# Designing a nanobody against Kribbella barstar

The site on this barstar from Kribbella poses a mixed chemical problem. Aromatic and aliphatic side chains lie among charged groups and the exposed backbone of a strand, so a binder must cover greasy surface while still satisfying polar atoms. All structures and binding changes described here were computed, and none was checked by experiment.

Target: MSFLNLPPDWSESPLSDTTLAADVVDLCVSAGDRRLGLFKAIFCDQEDRFRGGVDISLRDRHGQLHLTDCRTVLEPLVAALSDHPDLGVLLALGRPGPESWPAVDNQWAELSADICNEAGVRLLAFYVASADHIRRVEAPVNV

Starting nanobody: EVQLVESGGGLVQAGGSLRLSCVASGIIVSLSNIAWYRQPPGNERDWVATILLTKIEYADSVKGRFTVSRDNAKNTLYLQMNSLEPEDTATYYCWDSFNDIWGQGTLVTVSS

Modelled complex:
Amino acid sequence: MSFLNLPPDWSESPLSDTTLAADVVDLCVSAGDRRLGLFKAIFCDQEDRFRGGVDISLRDRHGQLHLTDCRTVLEPLVAALSDHPDLGVLLALGRPGPESWPAVDNQWAELSADICNEAGVRLLAFYVASADHIRRVEAPVNV
Amino acid sequence: EVQLVESGGGLVQAGGSLRLSCVASGIIVSLSNIAWYRQPPGNERDWVATILLTKIEYADSVKGRFTVSRDNAKNTLYLQMNSLEPEDTATYYCWDSFNDIWGQGTLVTVSS
Repeated sequence: MSFLNLPPDWSESPLSDTTLAADVVDLCVSAGDRRLGLFKAIFCDQEDRFRGGVDISLRDRHGQLHLTDCRTVLEPLVAALSDHPDLGVLLALGRPGPESWPAVDNQWAELSADICNEAGVRLLAFYVASADHIRRVEAPVNV
Repeated sequence: EVQLVESGGGLVQAGGSLRLSCVASGIIVSLSNIAWYRQPPGNERDWVATILLTKIEYADSVKGRFTVSRDNAKNTLYLQMNSLEPEDTATYYCWDSFNDIWGQGTLVTVSS
């Protein structure tokens, strides 16, 4: 079932284009993923073009999104980038619950930024995909 | 553009071995969800194995006989198939789940 509505060459365009990035997150994080929980990492090159993607299921958390889960799923991802120091990452949290949930969204975005910064990994953006909405979360970055 | 190209298929006697390759372009294999599937003649595609970062999972029917590995310098995923049986006869595909892209497949025929 995965019918992609993006142009076939979308991966040649930069994910710094916020409209494209939101569309990619919207297509890649299904309604089921949002209901059950999913953490998605999209890896990009120095020109912000797509170079890979991985999904980490959060369904075993039964809708309980703890900050320890954020570290648990993200640390192996940034470690995998140690062989690719020129790459960055765009992150998306597919979750149940309201469109805006600052206690979860802001804490996950901030911890993600901290972990990426500690590892020397460029974090392009952090998105939240809820049932009806794709939202970019602004995380303060002191670099 | 994302492309996957399988190779290494052929005719082999039961008990034999083959190594299949899946060469990727447009993605980095070590940072992608990639799976091996196979389609026996006249049947649906069956899952064989998946590699995600360092985690590898196998279908019960191939555990202990098939091994997935990769060569990151060549951006290539491998399927080492040992102790082949006639029921392993199929066209073998690699699949990038993120882009929903399949290779064209490579035919493996295992004779009795």

Numbering is sequential along each chain and follows no antibody scheme. Mutations were always in the nanobody, and each variant was compared with the parent sequence, the best design at that point.

## 1. G26F, I28L, S30F

These CDR1 mutations were predicted to diminish binding sharply, leaving no reliable placement of the nanobody. Gly26 had grazed target Phe50 and Arg51, Ile28 had lain against target Arg51 and Leu87, and Ser30 had hydrogen-bonded to target His84. Phenylalanine could not replace that bond, though no single mutation could be blamed.

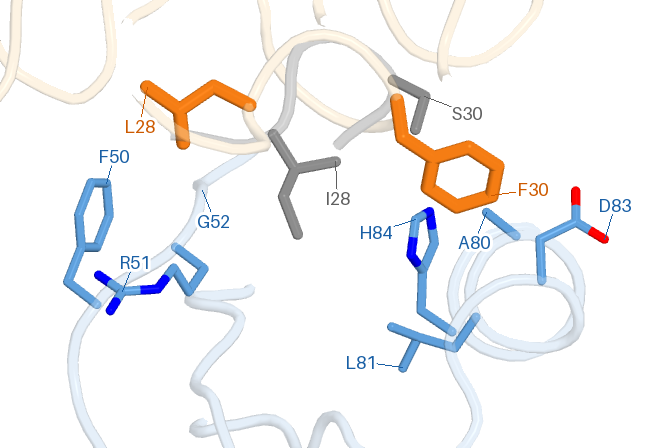
I28L and S30F overlaid on the parent pose near Arg51 and His84, with old side chains gray, new ones orange and target residues blue. Only one of the repeated predictions is pictured each time, with dashes for its possible hydrogen bonds; the text goes by what most predictions agree on, which may be fewer bonds.

## 2. G26D, S30E, N99T

With G26D and S30E in CDR1 and N99T in CDR3, the modelled interface improved greatly. Asp26 gained a hydrogen bond to target Ser11 and a salt bridge to target Arg51. Glu30 kept the bond to target His84 and added packing, while Thr99 stayed against target Phe50. Nearby, binder Leu31 lost its backbone bond to target Gly53. The charge pair plausibly helped, but was never isolated. This variant became the parent sequence.

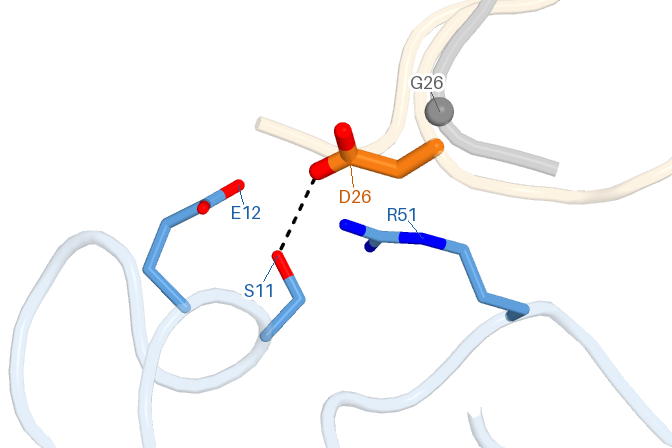
G26D beside target Ser11, Glu12 and Arg51.

## 3. F98L

F98L, in CDR3, was expected to give a weaker binder and was dropped. Phe98 had spanned target Cys28, Lys40, Ile42, Phe50, Gly53 and Val54. Leucine picked up target Gly52 but lost Ile42 and Val54, suggesting that this hydrophobic surface needed the ring's reach.

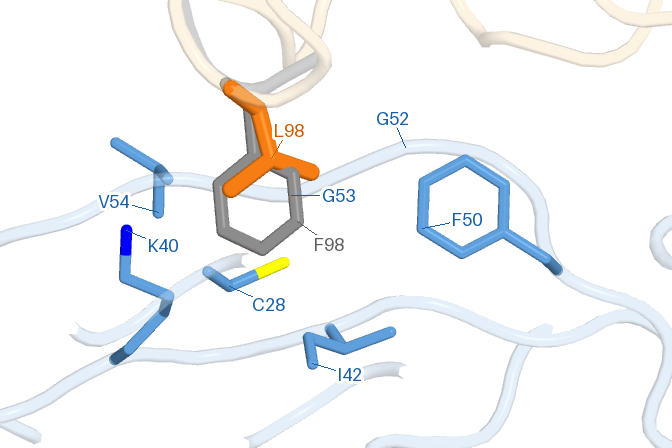
F98L among target Cys28, Ile42, Phe50 and Val54.

## 4. I27Y, E30H, L31S

The modelled interface deteriorated badly with these CDR1 mutations, and the complex became uncertain. Ile27 had rested on target Arg51 and Gly52, Glu30 had bonded to target His84, and Leu31 had covered target Phe43 and His84. Replacing that leucine with a small polar residue was one likely cost.

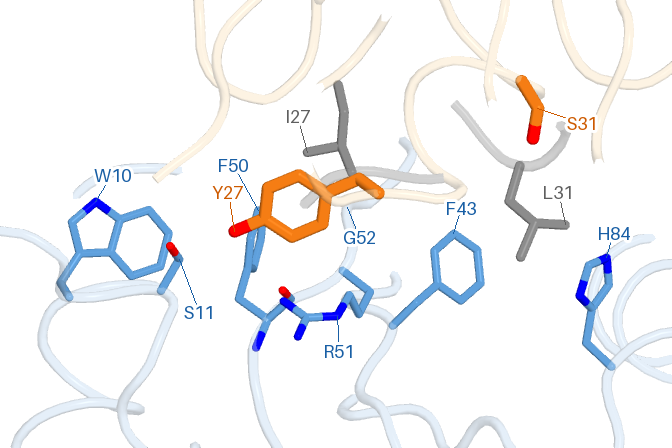
L31S and I27Y overlaid on the parent pose near target Phe43, Arg51 and His84.

## 5. N33P

N33P, in CDR1, was predicted to boost binding and was carried forward. Asn33 had by then only brushed target Val54, and proline only brushed target Gly53, so contacts did not explain the gain. Proline may have stiffened the loop.

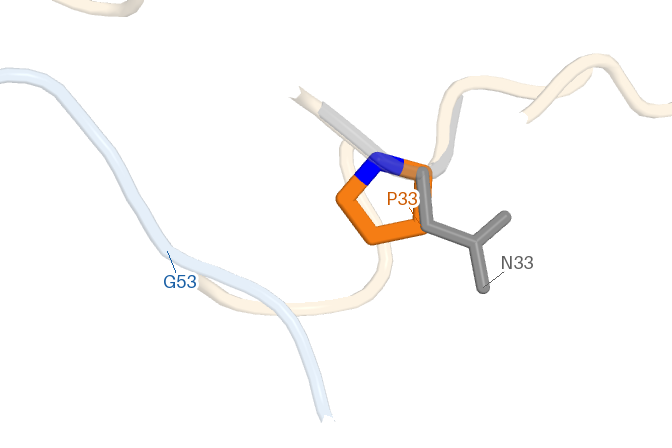
N33P next to target Gly53.

## 6. I28M

I28M left predicted binding essentially unchanged, and the parent sequence stayed. In CDR1, methionine preserved isoleucine's backbone hydrogen bond to target Arg51 and its packing on Arg51 and Leu87. A flexible hydrophobic chain apparently served equally well.

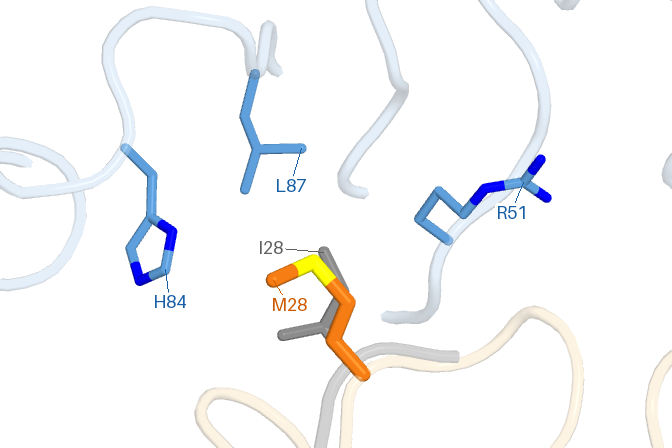
I28M near target Arg51, His84 and Leu87.

## 7. E30Y

This CDR1 mutation was expected to make a much weaker binder, with no dependable binding geometry. Glu30 had hydrogen-bonded to target His84, despite lying near the like charge of target Asp83. Since serine had also made that bond, tyrosine's bulk was a likelier problem than the lost charge.

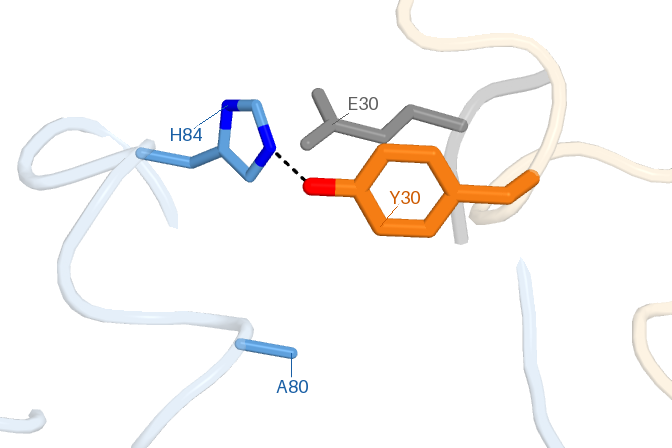
E30Y beside target Ala80 and His84.

## 8. D26G, F98H, T99D

D26G in CDR1, with F98H and T99D in CDR3, was predicted to diminish binding severely, and docking became unreliable. Glycine removed the side chain that paired with target Arg51. The other mutations put polar groups where Phe98 and Thr99 had covered target Phe50 and its hydrophobic surroundings.

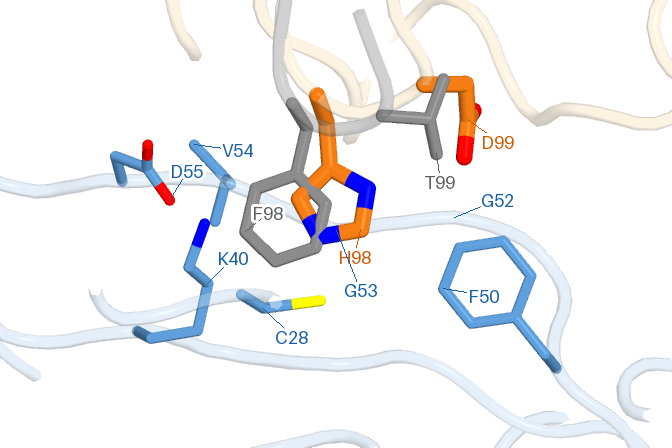
F98H and T99D near target Lys40, Phe50 and Val54.

## 9. I28V, F98I, T99E

Shortening CDR1 residue 28 alongside these CDR3 mutations made the modelled interface deteriorate so far that its arrangement was unclear. Valine and isoleucine offered less reach than the residues that had touched target Leu87 and Ile42, respectively. Glutamate replaced a neutral contact with target Phe3 and Phe50. Any of these could have contributed.

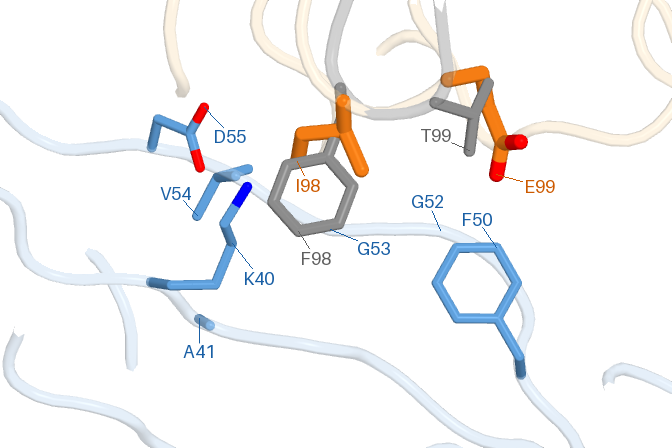
F98I and T99E near target Lys40, Phe50 and Val54.

## 10. L31Y, F98E, T99V

A far weaker binder was expected from L31Y in CDR1 with F98E and T99V in CDR3, and no convincing complex emerged. Tyrosine may have crowded target Phe43, while glutamate traded the ring on target Ile42 and Phe50 for a charge. The milder valine could not be judged separately.

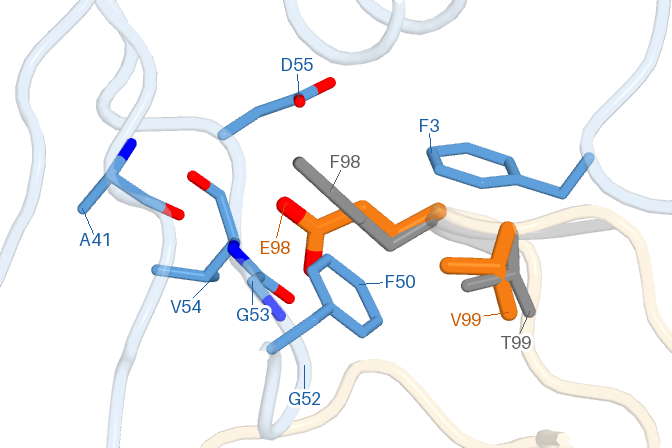
F98E and T99V overlaid on the parent pose near target Phe3, Phe50 and Val54.

## 11. I27Y, L52Q, T99H

These mutations, one in each CDR, were predicted to diminish binding greatly and left the nanobody's position unresolved. Glutamine made the contact with target Val54 more polar. Rings replaced Ile27, on target Arg51 and Gly52, and Thr99, on target Phe3 and Phe50, where room may have been limited.

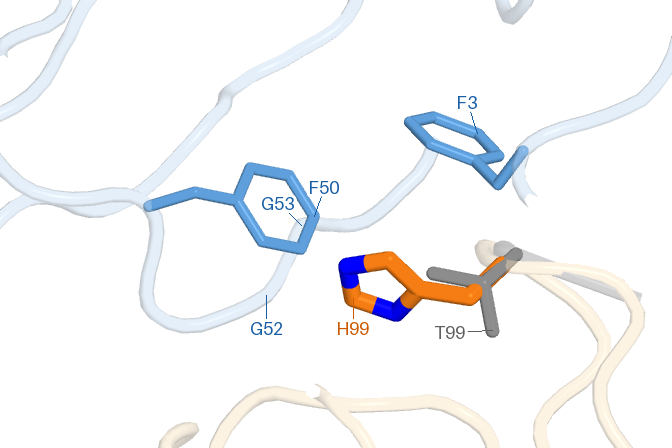
T99H overlaid on the parent pose near target Phe3 and Phe50.

## 12. L31A

L31A alone made the modelled interface deteriorate sharply. In CDR1, alanine still touched target Phe43 but no longer reached target His84, and binder Ile28 shifted its packing from target Arg51 to Phe43. Leucine's length probably filled this space and kept the loop seated.

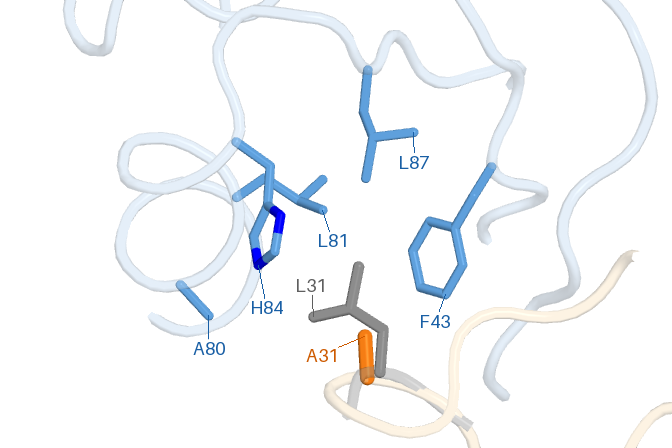
L31A among target Phe43, Leu81 and His84.

## 13. D26G, I27T, L31G

This CDR1 variant was expected to be a much weaker binder and could not be placed reliably. It removed the side chains that had engaged target Ser11, Arg51, Phe43 and His84 from positions 26 and 31, and made position 27 more polar. Given the alanine result, L31G alone might have sufficed.

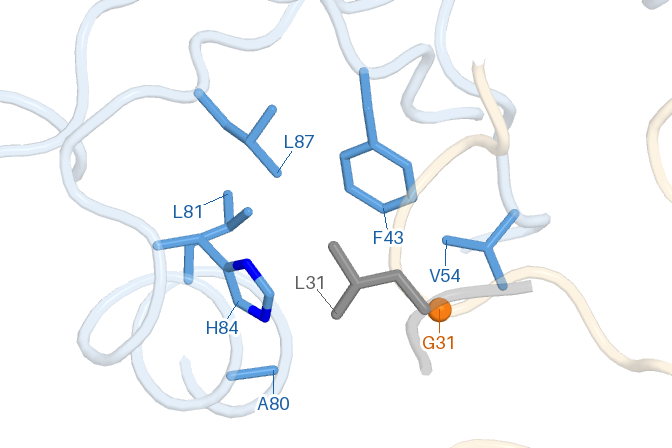
L31G overlaid on the parent pose near target Phe43 and His84.

## 14. L53K, S97K, I101W

With L53K in CDR2 and S97K and I101W in CDR3, the modelled interface improved. Ile101 had made no lasting contact, whereas tryptophan reached target Phe3 and Leu4. Residue 53 still only skimmed target Ala80, and residue 97 remained uninvolved. Binder Ile27 and Glu30 lost packing. The added hydrophobic contact was the likeliest benefit, though it was not tested alone. All three mutations entered the parent sequence.

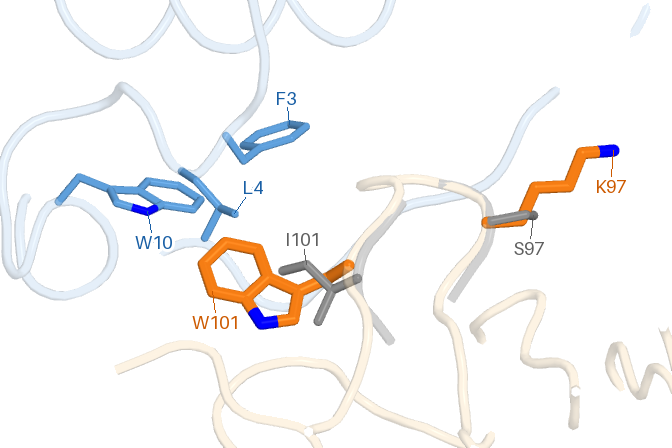
I101W and S97K with target Phe3, Leu4 and Trp10.

## 15. D26S, I28L, F98G

D26S and I28L in CDR1, with F98G in CDR3, were predicted to diminish binding heavily, with no trustworthy structure. Serine could not form the salt bridge to target Arg51, and leucine changed the branching beside target Leu87. Glycine removed the entire ring from target Ile42 and Phe50, probably the greatest loss.

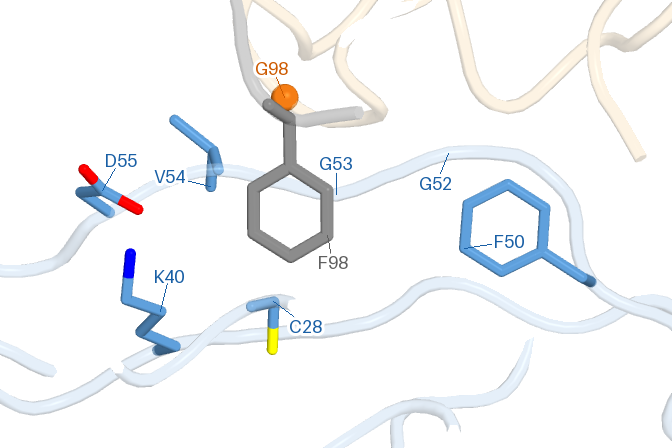
F98G overlaid on the parent pose near target Cys28, Phe50 and Val54.

## 16. T99D

The modelled interface deteriorated drastically with T99D in CDR3, leaving the binding mode undefined. Threonine had lain against target Phe3 and Phe50. Similarly sized asparagine had been accommodated at the start, so the likely penalty was burying a negative charge against aromatic rings.

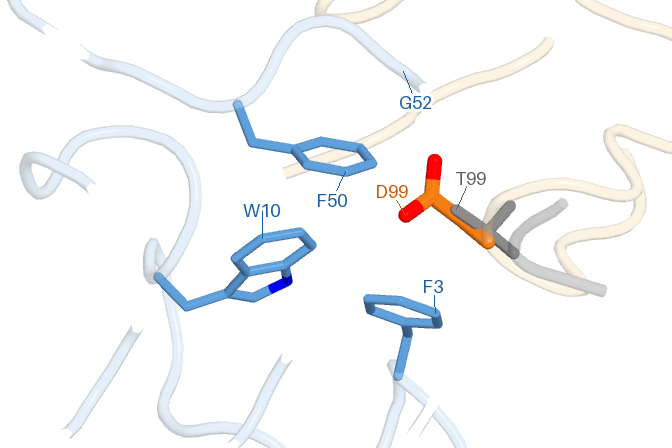
T99D overlaid on the parent pose near target Phe3, Trp10 and Phe50.

## 17. I28E

I28E, in CDR1, was expected to yield a far weaker binder, and no credible arrangement was found. Isoleucine had packed on target Arg51 and Leu87, as methionine also could. Despite the arginine's positive charge, this spot apparently called for hydrophobic contact.

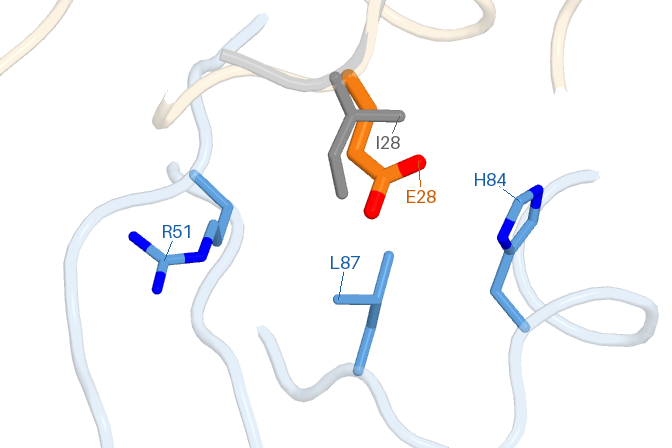
I28E overlaid on the parent pose near target Arg51 and Leu87.

## 18. D26R, L31N, W101L

D26R and L31N in CDR1, with W101L in CDR3, were predicted to diminish binding steeply, and the fit became uncertain. Arginine put a like charge near target Arg51, asparagine brought polarity to target Phe43, and leucine offered less surface to target Phe3 and Leu4. Their effects could not be separated.

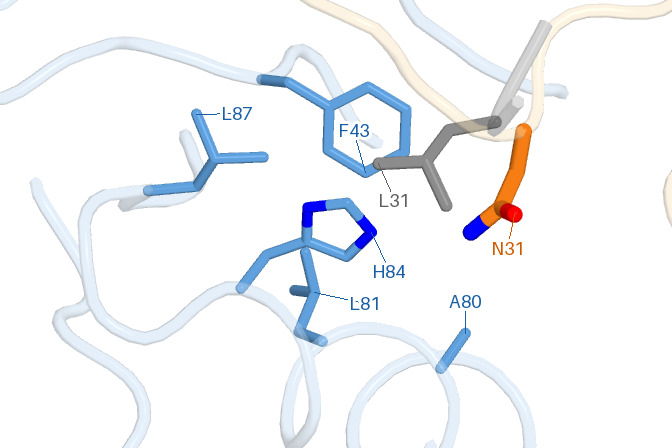
L31N overlaid on the parent pose near target Phe43 and His84.

## The resulting design

Variant 14 was the best overall, carrying G26D, S30E, N33P, L53K, S97K, N99T and I101W. Its interface was modelled with confidence, and it was predicted to bind far better than the starting nanobody.

Final nanobody: EVQLVESGGGLVQAGGSLRLSCVASDIIVELSPIAWYRQPPGNERDWVATILKTKIEYADSVKGRFTVSRDNAKNTLYLQMNSLEPEDTATYYCWDKFTDWWGQGTLVTVSS

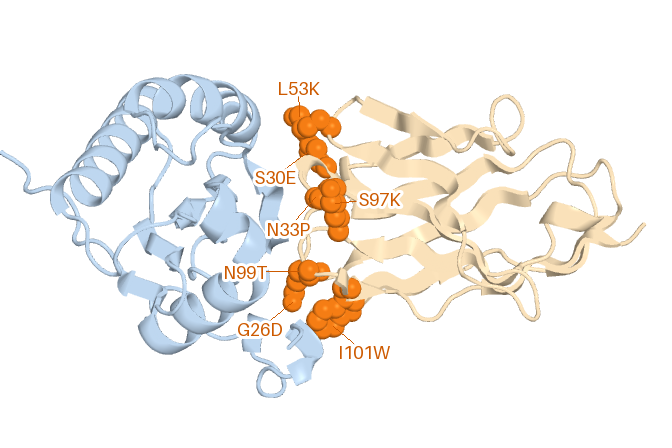
The final complex, with the target pale blue, the binder pale orange and side chains changed from the start as orange spheres.

## What this target wants

The predictions favored hydrophobic anchors from CDR1 and CDR3: Phe98 across target Ile42, Phe50 and Val54, Leu31 on target Phe43 and His84, and isoleucine or methionine at 28 against target Arg51 and Leu87. Around these, they favored Asp26 paired with target Arg51, a non-aromatic hydrogen-bonding partner for target His84 at 30, a small neutral residue at 99, and Pro33. Trp101 on target Phe3 and Leu4 also looked useful, although it, like Asp26, was introduced only alongside other mutations.

The clearest things to avoid, each predicted to weaken binding by itself, were trimming residue 31 or 98, placing an acid at 28 or 99, and putting tyrosine at 30.